Student: The target is a bacterial Mor transcription activator domain-containing protein: MISEDLERTIRTALSSAGIAQAEHVAASIMRAIRAEFEGESIYIDRQCSARVAERNRIIARAIADNASIDRLASRFGVTARLIRMIRAQYRQGRITP

The starting nanobody, numbered sequentially, is: QVQLQESGGGLVQAGGSLRLSCAKSGRTFGNALMGWFRQAPGKEREFVAAIVLSGGSTNYADSVKGRFTILRDKGMNTAYLQMNSLEPEDTAVYYCAALVVDLRRGKATVFWGQGTQVTVSS

Here is the predicted structure of the unmutated complex.
Amino acid sequence: MISEDLERTIRTALSSAGIAQAEHVAASIMRAIRAEFEGESIYIDRQCSARVAERNRIIARAIADNASIDRLASRFGVTARLIRMIRAQYRQGRITP
Amino acid sequence: QVQLQESGGGLVQAGGSLRLSCAKSGRTFGNALMGWFRQAPGKEREFVAAIVLSGGSTNYADSVKGRFTILRDKGMNTAYLQMNSLEPEDTAVYYCAALVVDLRRGKATVFWGQGTQVTVSS
């Protein structure tokens, strides 16, 4: 999803500049980006990290108030495994509500 | 902040050859593609050639296929356009372009050079 947003942004810039075959060129650029940054997070994900941090603090606060793991997973559209990971981080003092 | 400088233009006889260079300076994070455009008097600017800097994938306008070759150096801040079998209709101002991708912001921007004149006389 995030890489699709970047690919679309690249394609739009190429098309606006008049570069032929913008779809194929954008795909080639995305392949090169992924190969060059193997194992690293996409920068779009890092720009969204404040939202994720706030979401996780809200979840941690609800866990501290004994909210159900399954209801939190459903409410925030995430897996129960992620909720349990946040709970573990909260218990370890790695997240403060 | 990104600057592109073209060089290598000039006057050449029909059937001759020229090599254009484009050097990109400034902060160069995310330099993904470099290319060439041209604009003849009284015409709109047209695409000539582009190269994806990682991997070297190339793309050419039909009017120059087989005569022009786009190249890059290993430092990925310089692109070249080798122009062979030049014809009078190749006369134009040639502009370098670079696509720079900012992965942190998720943005892509095309930067343009000032242009270099190529004149092909019969």

All structures and binding effects here come from prediction rather than laboratory tests.

Student: Take Ala50Gly + Leu103Tyr. The binder's Ala50 in CDR2 grazes target Ile19, and Leu103 in CDR3 rests against target Ile33 and Phe37. Is predicted binding tighter or looser?

Tutor: Looser, with no reliable pose. Tyrosine may be too bulky there, but the two edits can't be separated.

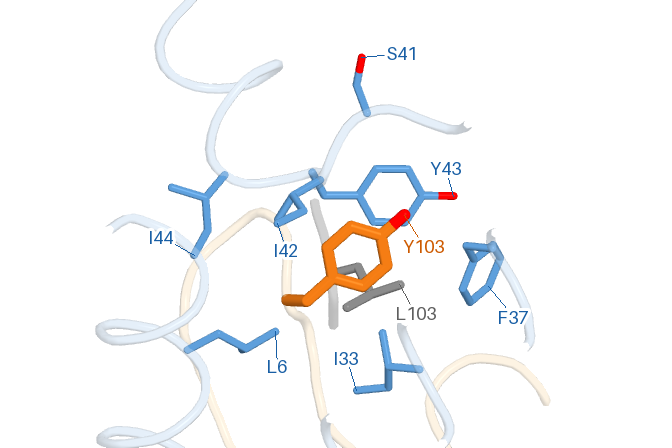
Leu103Tyr near target Ile33 and Phe37, with the old side chain gray, the new one orange and target residues blue. The close-ups each come from a single predicted structure, whose polar contacts are dashed; a bond that most other predictions lack is treated as absent in the text.

Student: Up, down or flat for Gly55Asp? This CDR2 glycine has no lasting target contact.

Tutor: Flat, as predicted binding goes. Asp55 hydrogen-bonds to target Ser28, while binder Asn59 loses its bond to the backbone of target Ala20. The changes may cancel, and the baseline stays.

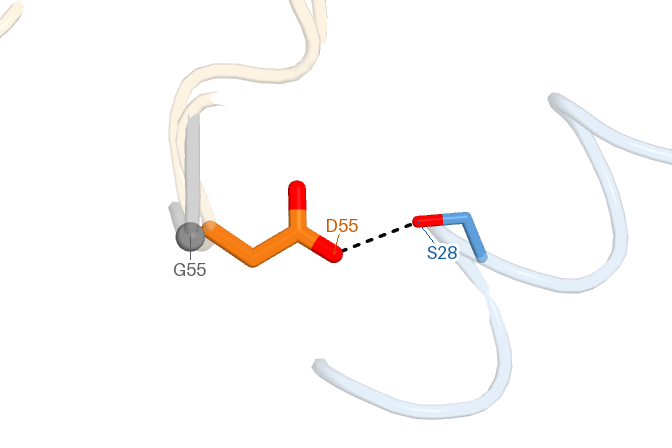
Gly55Asp beside target Ser28.

Student: The binder's Ala32 in CDR1 touches target Ile29. Is Ala32Tyr expected to hold on as well?

Tutor: Yes, and even better, so it becomes the baseline. The pose shifts, and Tyr32 lies against target Ile29, Ala32 and Ile33 and hydrogen-bonds to Glu36. Its ring probably covers the helix's nonpolar face while its hydroxyl reaches the polar edge.

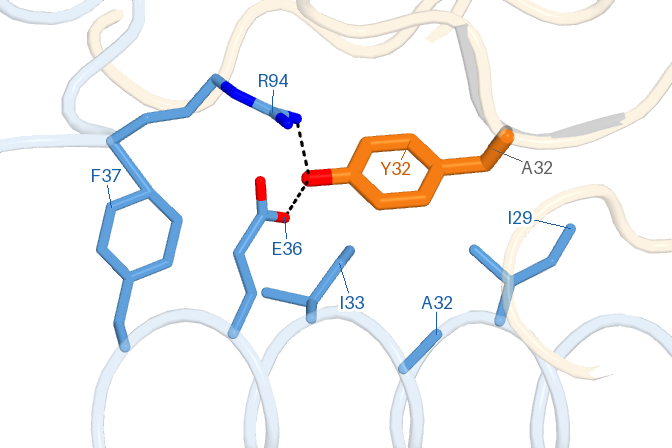
Ala32Tyr with target Ile29, Ala32, Ile33 and Glu36.

Student: Does Tyr32Val, replacing that ring and its bond to target Glu36, tend to improve or spoil predicted binding?

Tutor: It spoils it badly, leaving no dependable pose. Valine is nonpolar, but presumably lacks the reach, and it has no hydroxyl.

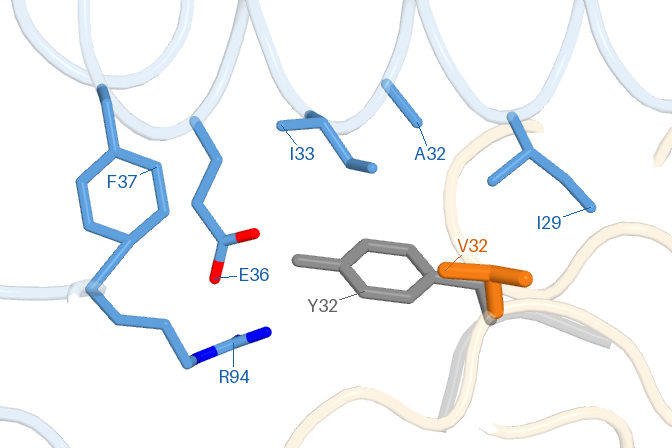
Tyr32Val near target Ile29, Ile33 and Glu36.

Student: In Gly55Asp + Gly106Val, Gly55 starts without a stable contact, and Gly106 in CDR3 brushes target Leu6 and Thr9. True or false: predicted binding weakens.

Tutor: False; it strengthens, and both edits join the baseline. Asp55 bonds to target Ser28, and Val106 meets Asp5 and Leu6. The pose shifts, and binder Val52 leaves target Ile29. Gly55Asp was neutral earlier, which suggests that valine's added surface helps, though it isn't tested alone.

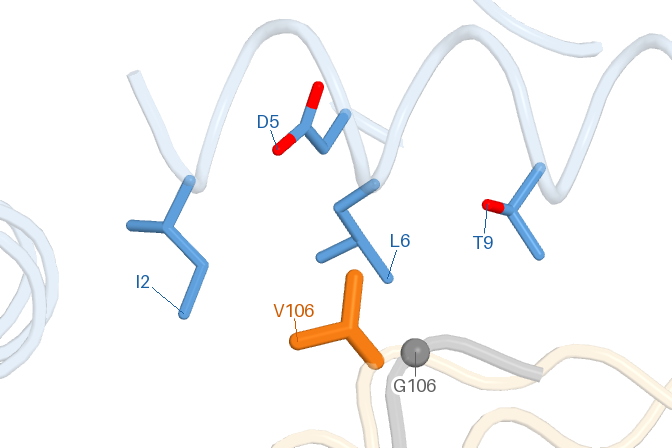
Gly106Val with target Ile2, Asp5, Leu6 and Thr9.

Student: Leu33 in CDR1 leans on target Ile29, and Val106 on target Asp5 and Leu6. Is Leu33Ile + Val106Pro predicted to bind more strongly?

Tutor: No, far more weakly, and its placement is uncertain. Isoleucine branches nearer the backbone and proline restricts it, so either could disturb its loop.

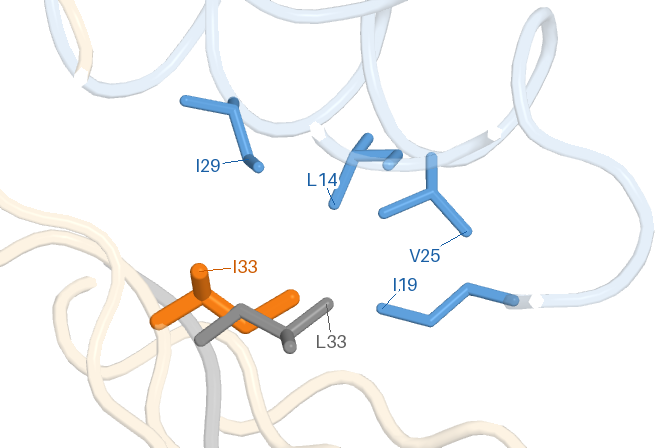
Leu33Ile near target Leu14, Ile19, Val25 and Ile29.

Student: Asn59 in CDR2 hydrogen-bonds to the backbone of target Ala20. Does Asn59Asp make modelled binding tighter or looser?

Tutor: Looser. Asp59 only skims target Ala20 and Gln21, and the bond is gone. Aspartate has a similar shape but lacks the amide's hydrogen-bond donor, which this spot probably needs.

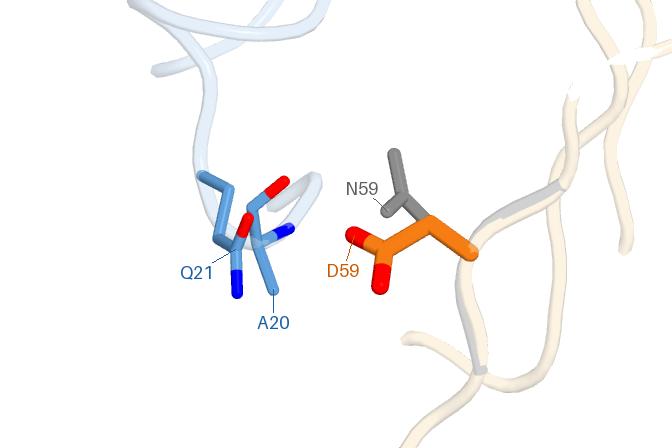
Asn59Asp beside target Ala20 and Gln21.

Student: Up, down or flat for Tyr32Asn + Leu99Phe? Tyr32 spans target Ile29 to Glu36, and Leu99 in CDR3 lightly touches target Ile10, Ala13, Leu14 and Ile29.

Tutor: Far down in the prediction, with no trustworthy pose. Losing tyrosine could be enough, as with valine, so phenylalanine's own effect is unknown.

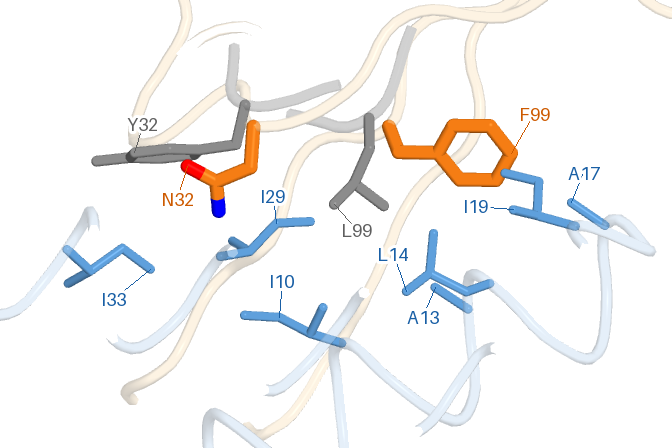
Tyr32Asn + Leu99Phe near target Ile10, Leu14, Ile29 and Ile33.

Student: With Leu33 against target Ile29, and Ser54 in CDR2 grazing target Ala32, is Leu33Phe + Ser54Gly expected to hold on as well?

Tutor: No, much less well. Phe33 reaches target Leu14, Ile19, Val25 and Ile29, Gly54 still grazes target Ala32, and binder Val52 gains Ser28 and Ile29. But binder Asp55 and Asn59 lose their hydrogen bonds. The ring may displace CDR2, or glycine may loosen it; extra contact is no guarantee of improvement.

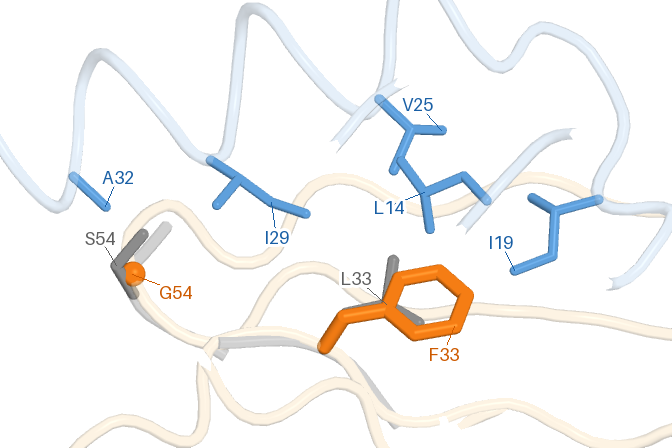
Leu33Phe + Ser54Gly with target Leu14, Ile19, Val25, Ile29 and Ala32.

Student: Ala50 only brushes target Ile19. Does Ala50Gly alone improve or spoil predicted binding?

Tutor: It spoils it. Gly50 keeps no regular contact, and binder Leu33 loses target Ile29. The methyl group may support neighboring side chains.

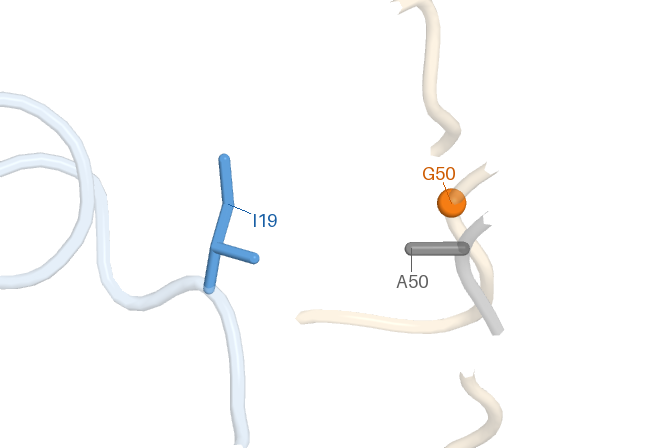
Ala50Gly beside target Ile19.

Student: Val110 in CDR3 sits against target Ala17. True or false: Val110Ile is predicted to bind less tightly.

Tutor: False; it is roughly equal, and isn't kept. Ile110 just skims target Ala13 and Ala17, while the binder's framework Phe37 and Trp112 lose target Gly18 and Ala17, respectively. The extra carbon apparently finds little to fill.

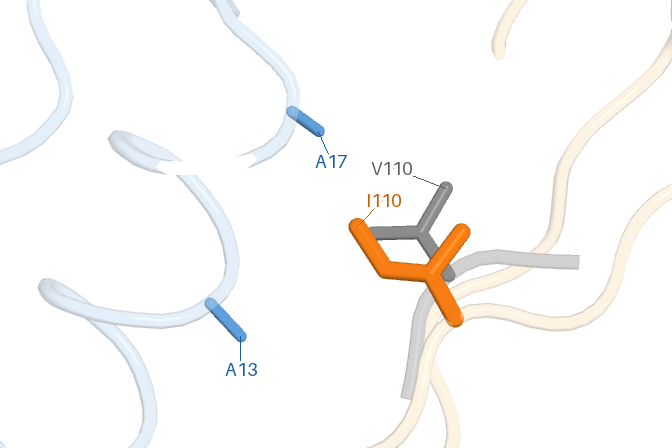
Val110Ile with target Ala13 and Ala17.

Student: Leu103 now contacts target Leu6, Ile33 and Phe37. Is Leu103Met predicted to bind more strongly?

Tutor: No, it appears comparable, so leucine stays. Methionine meets the same residues, and binder Val101 gains target Leu6. This oily patch seems to accept either shape.

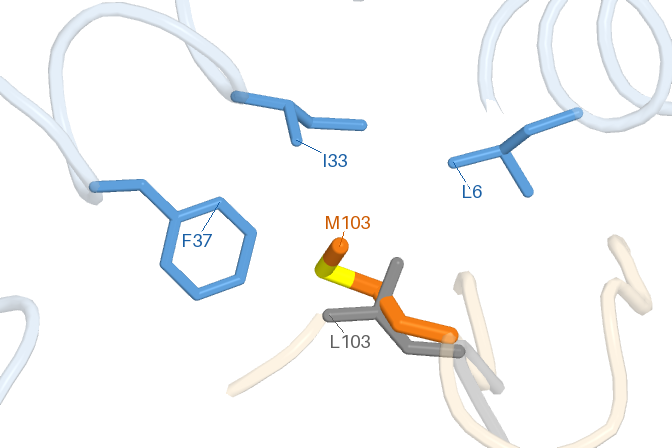
Leu103Met with target Leu6, Ile33 and Phe37.

Student: With Leu103 on that patch and Val110 on target Ala17, is Leu103Val + Val110Phe expected to bind more tightly or more loosely?

Tutor: More tightly, and both edits enter the baseline. Val103 keeps leucine's partners, while Phe110 spreads over target Ala13, Leu14, Ala17 and Ile19. Binder Val52 gains target Ser28 and Ile29, though framework contacts with Ala17, Gly18 and Ala20 slip. The small alanines plausibly leave room for a ring, but neither edit is tested alone.

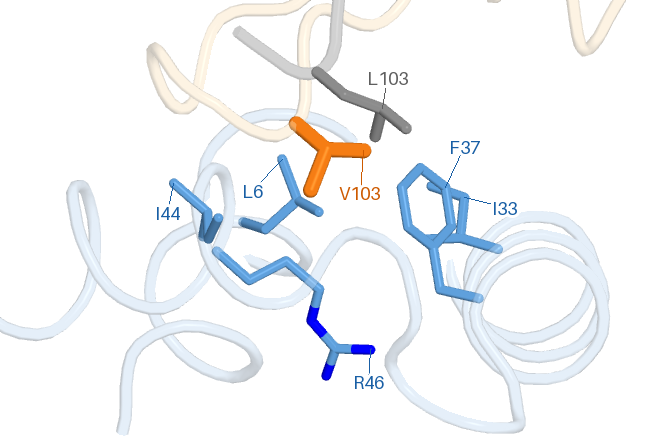
Leu103Val with target Leu6, Ile33 and Phe37.

Student: Up, down or flat for Leu99Pro + Phe110Lys? Both original residues touch target Leu14, and Phe110 also covers Ala13, Ala17 and Ile19.

Tutor: Sharply down in the prediction, with no credible pose. Lysine would put charge on a nonpolar surface, and proline could distort CDR3; either might be responsible.

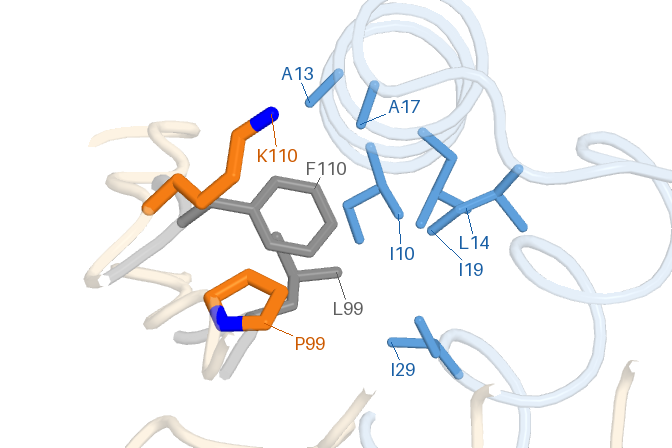
Leu99Pro + Phe110Lys near target Ala13, Leu14, Ala17 and Ile19.

Student: Is Phe110Trp, changing the ring on that same surface, expected to hold on as well?

Tutor: Yes, about as well, and phenylalanine stays. Trp110 contacts target Leu14, Ala17 and Ile19 and hydrogen-bonds to Ala13's backbone, while binder Ala108 loses target Thr9. Either ring seems to cover the site adequately.

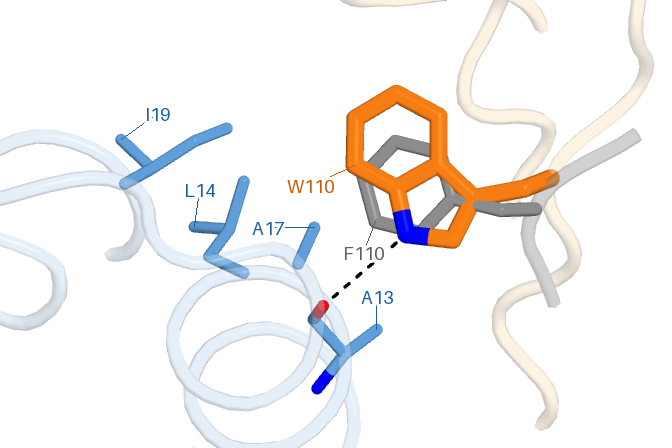
Phe110Trp with target Ala13, Leu14, Ala17 and Ile19.

Student: Leu33 rests on target Ile29, and Ala50 grazes target Ile19. Does Leu33Arg + Ala50Arg improve or spoil modelled binding?

Tutor: It spoils it severely, and no pose is convincing. Long, charged side chains probably fit poorly against these isoleucines, though their separate effects are unknown.

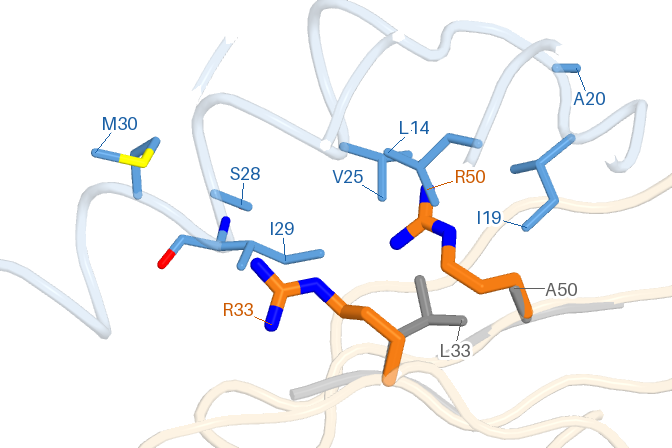
Leu33Arg + Ala50Arg near target Leu14, Ile19 and Ile29.

Student: Tyr32 lies along the target helix and bonds to Glu36, while Leu99 touches target Leu14. True or false: Tyr32Gly + Leu99Ile weakens predicted binding.

Tutor: True, greatly. Gly32 makes no persistent contact, and Ile99 only brushes target Ile10, Ala13 and Ile29. Losing tyrosine again seems a likely cause, though isoleucine may contribute.

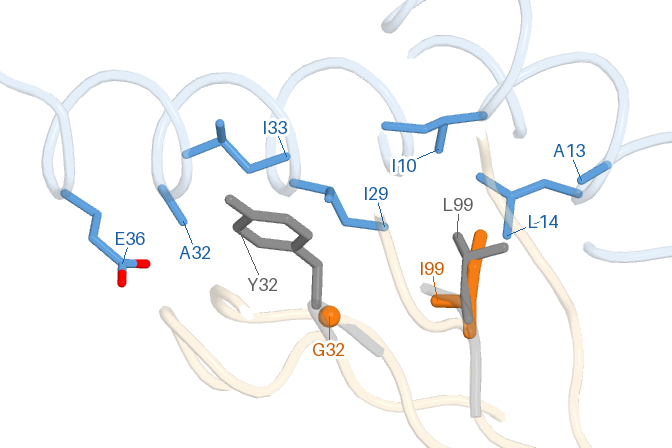
Tyr32Gly + Leu99Ile with target Ile10, Leu14, Ile29 and Glu36.

Student: Arg104 in CDR3 has no consistent target contact. Is Arg104Leu predicted to bind more strongly?

Tutor: No, about the same, and it isn't kept. Leu104 merely grazes target Met85 and Gln89, probably too peripherally to matter.

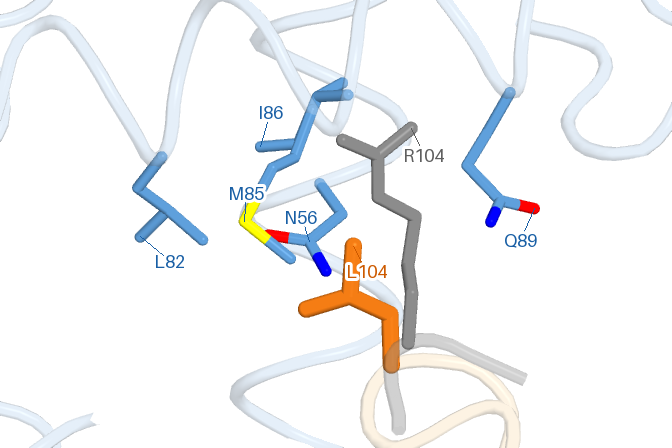
Arg104Leu near target Met85 and Gln89.

Student: Which design comes out best overall?

Tutor: The one carrying Ala32Tyr + Gly55Asp + Leu103Val + Gly106Val + Val110Phe. It is predicted to bind far better than the start, with a confidently modelled interface.

Its sequence is: QVQLQESGGGLVQAGGSLRLSCAKSGRTFGNYLMGWFRQAPGKEREFVAAIVLSDGSTNYADSVKGRFTILRDKGMNTAYLQMNSLEPEDTAVYYCAALVVDVRRVKATFFWGQGTQVTVSS

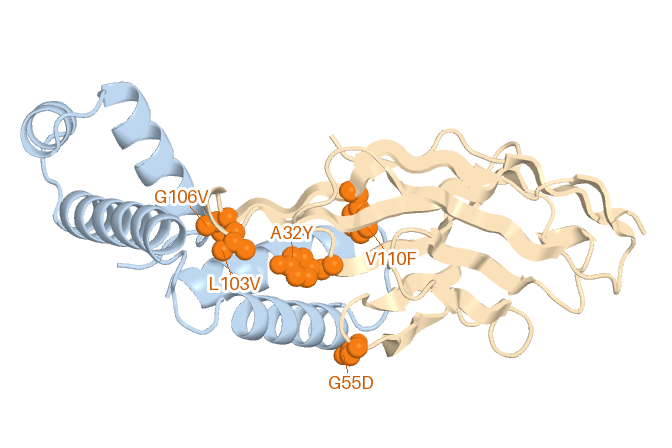
The final complex, with the target pale blue, the binder pale orange and side chains that differ from the start as orange spheres.

Student: What does this target want from a binder?

Tutor: The predictions favor nonpolar coverage of its helices, edged with hydrogen bonds. The clearest preference is tyrosine at binder position 32, reaching from target Ile29 to Glu36. In CDR3, they favor phenylalanine or tryptophan at 110 over target Ala13 to Ile19, a modest nonpolar side chain at 103 against target Leu6, Ile33 and Phe37, and probably valine at 106. Binder Leu33, Val52, Leu99, Val101 and Ala108, with framework Phe37 and Phe47, complete the nonpolar face.

At the edge, they favor binder Asn59 bonding to target Ala20 and Gln21, and accommodate Asp55 beside target Ser28. They argue against small replacements for Tyr32, glycine at 50 and aspartate at 59. Charge at 33, 50 or 110, proline at 99 or 106, and other replacements for Leu33 also look risky, though that evidence comes only from paired edits.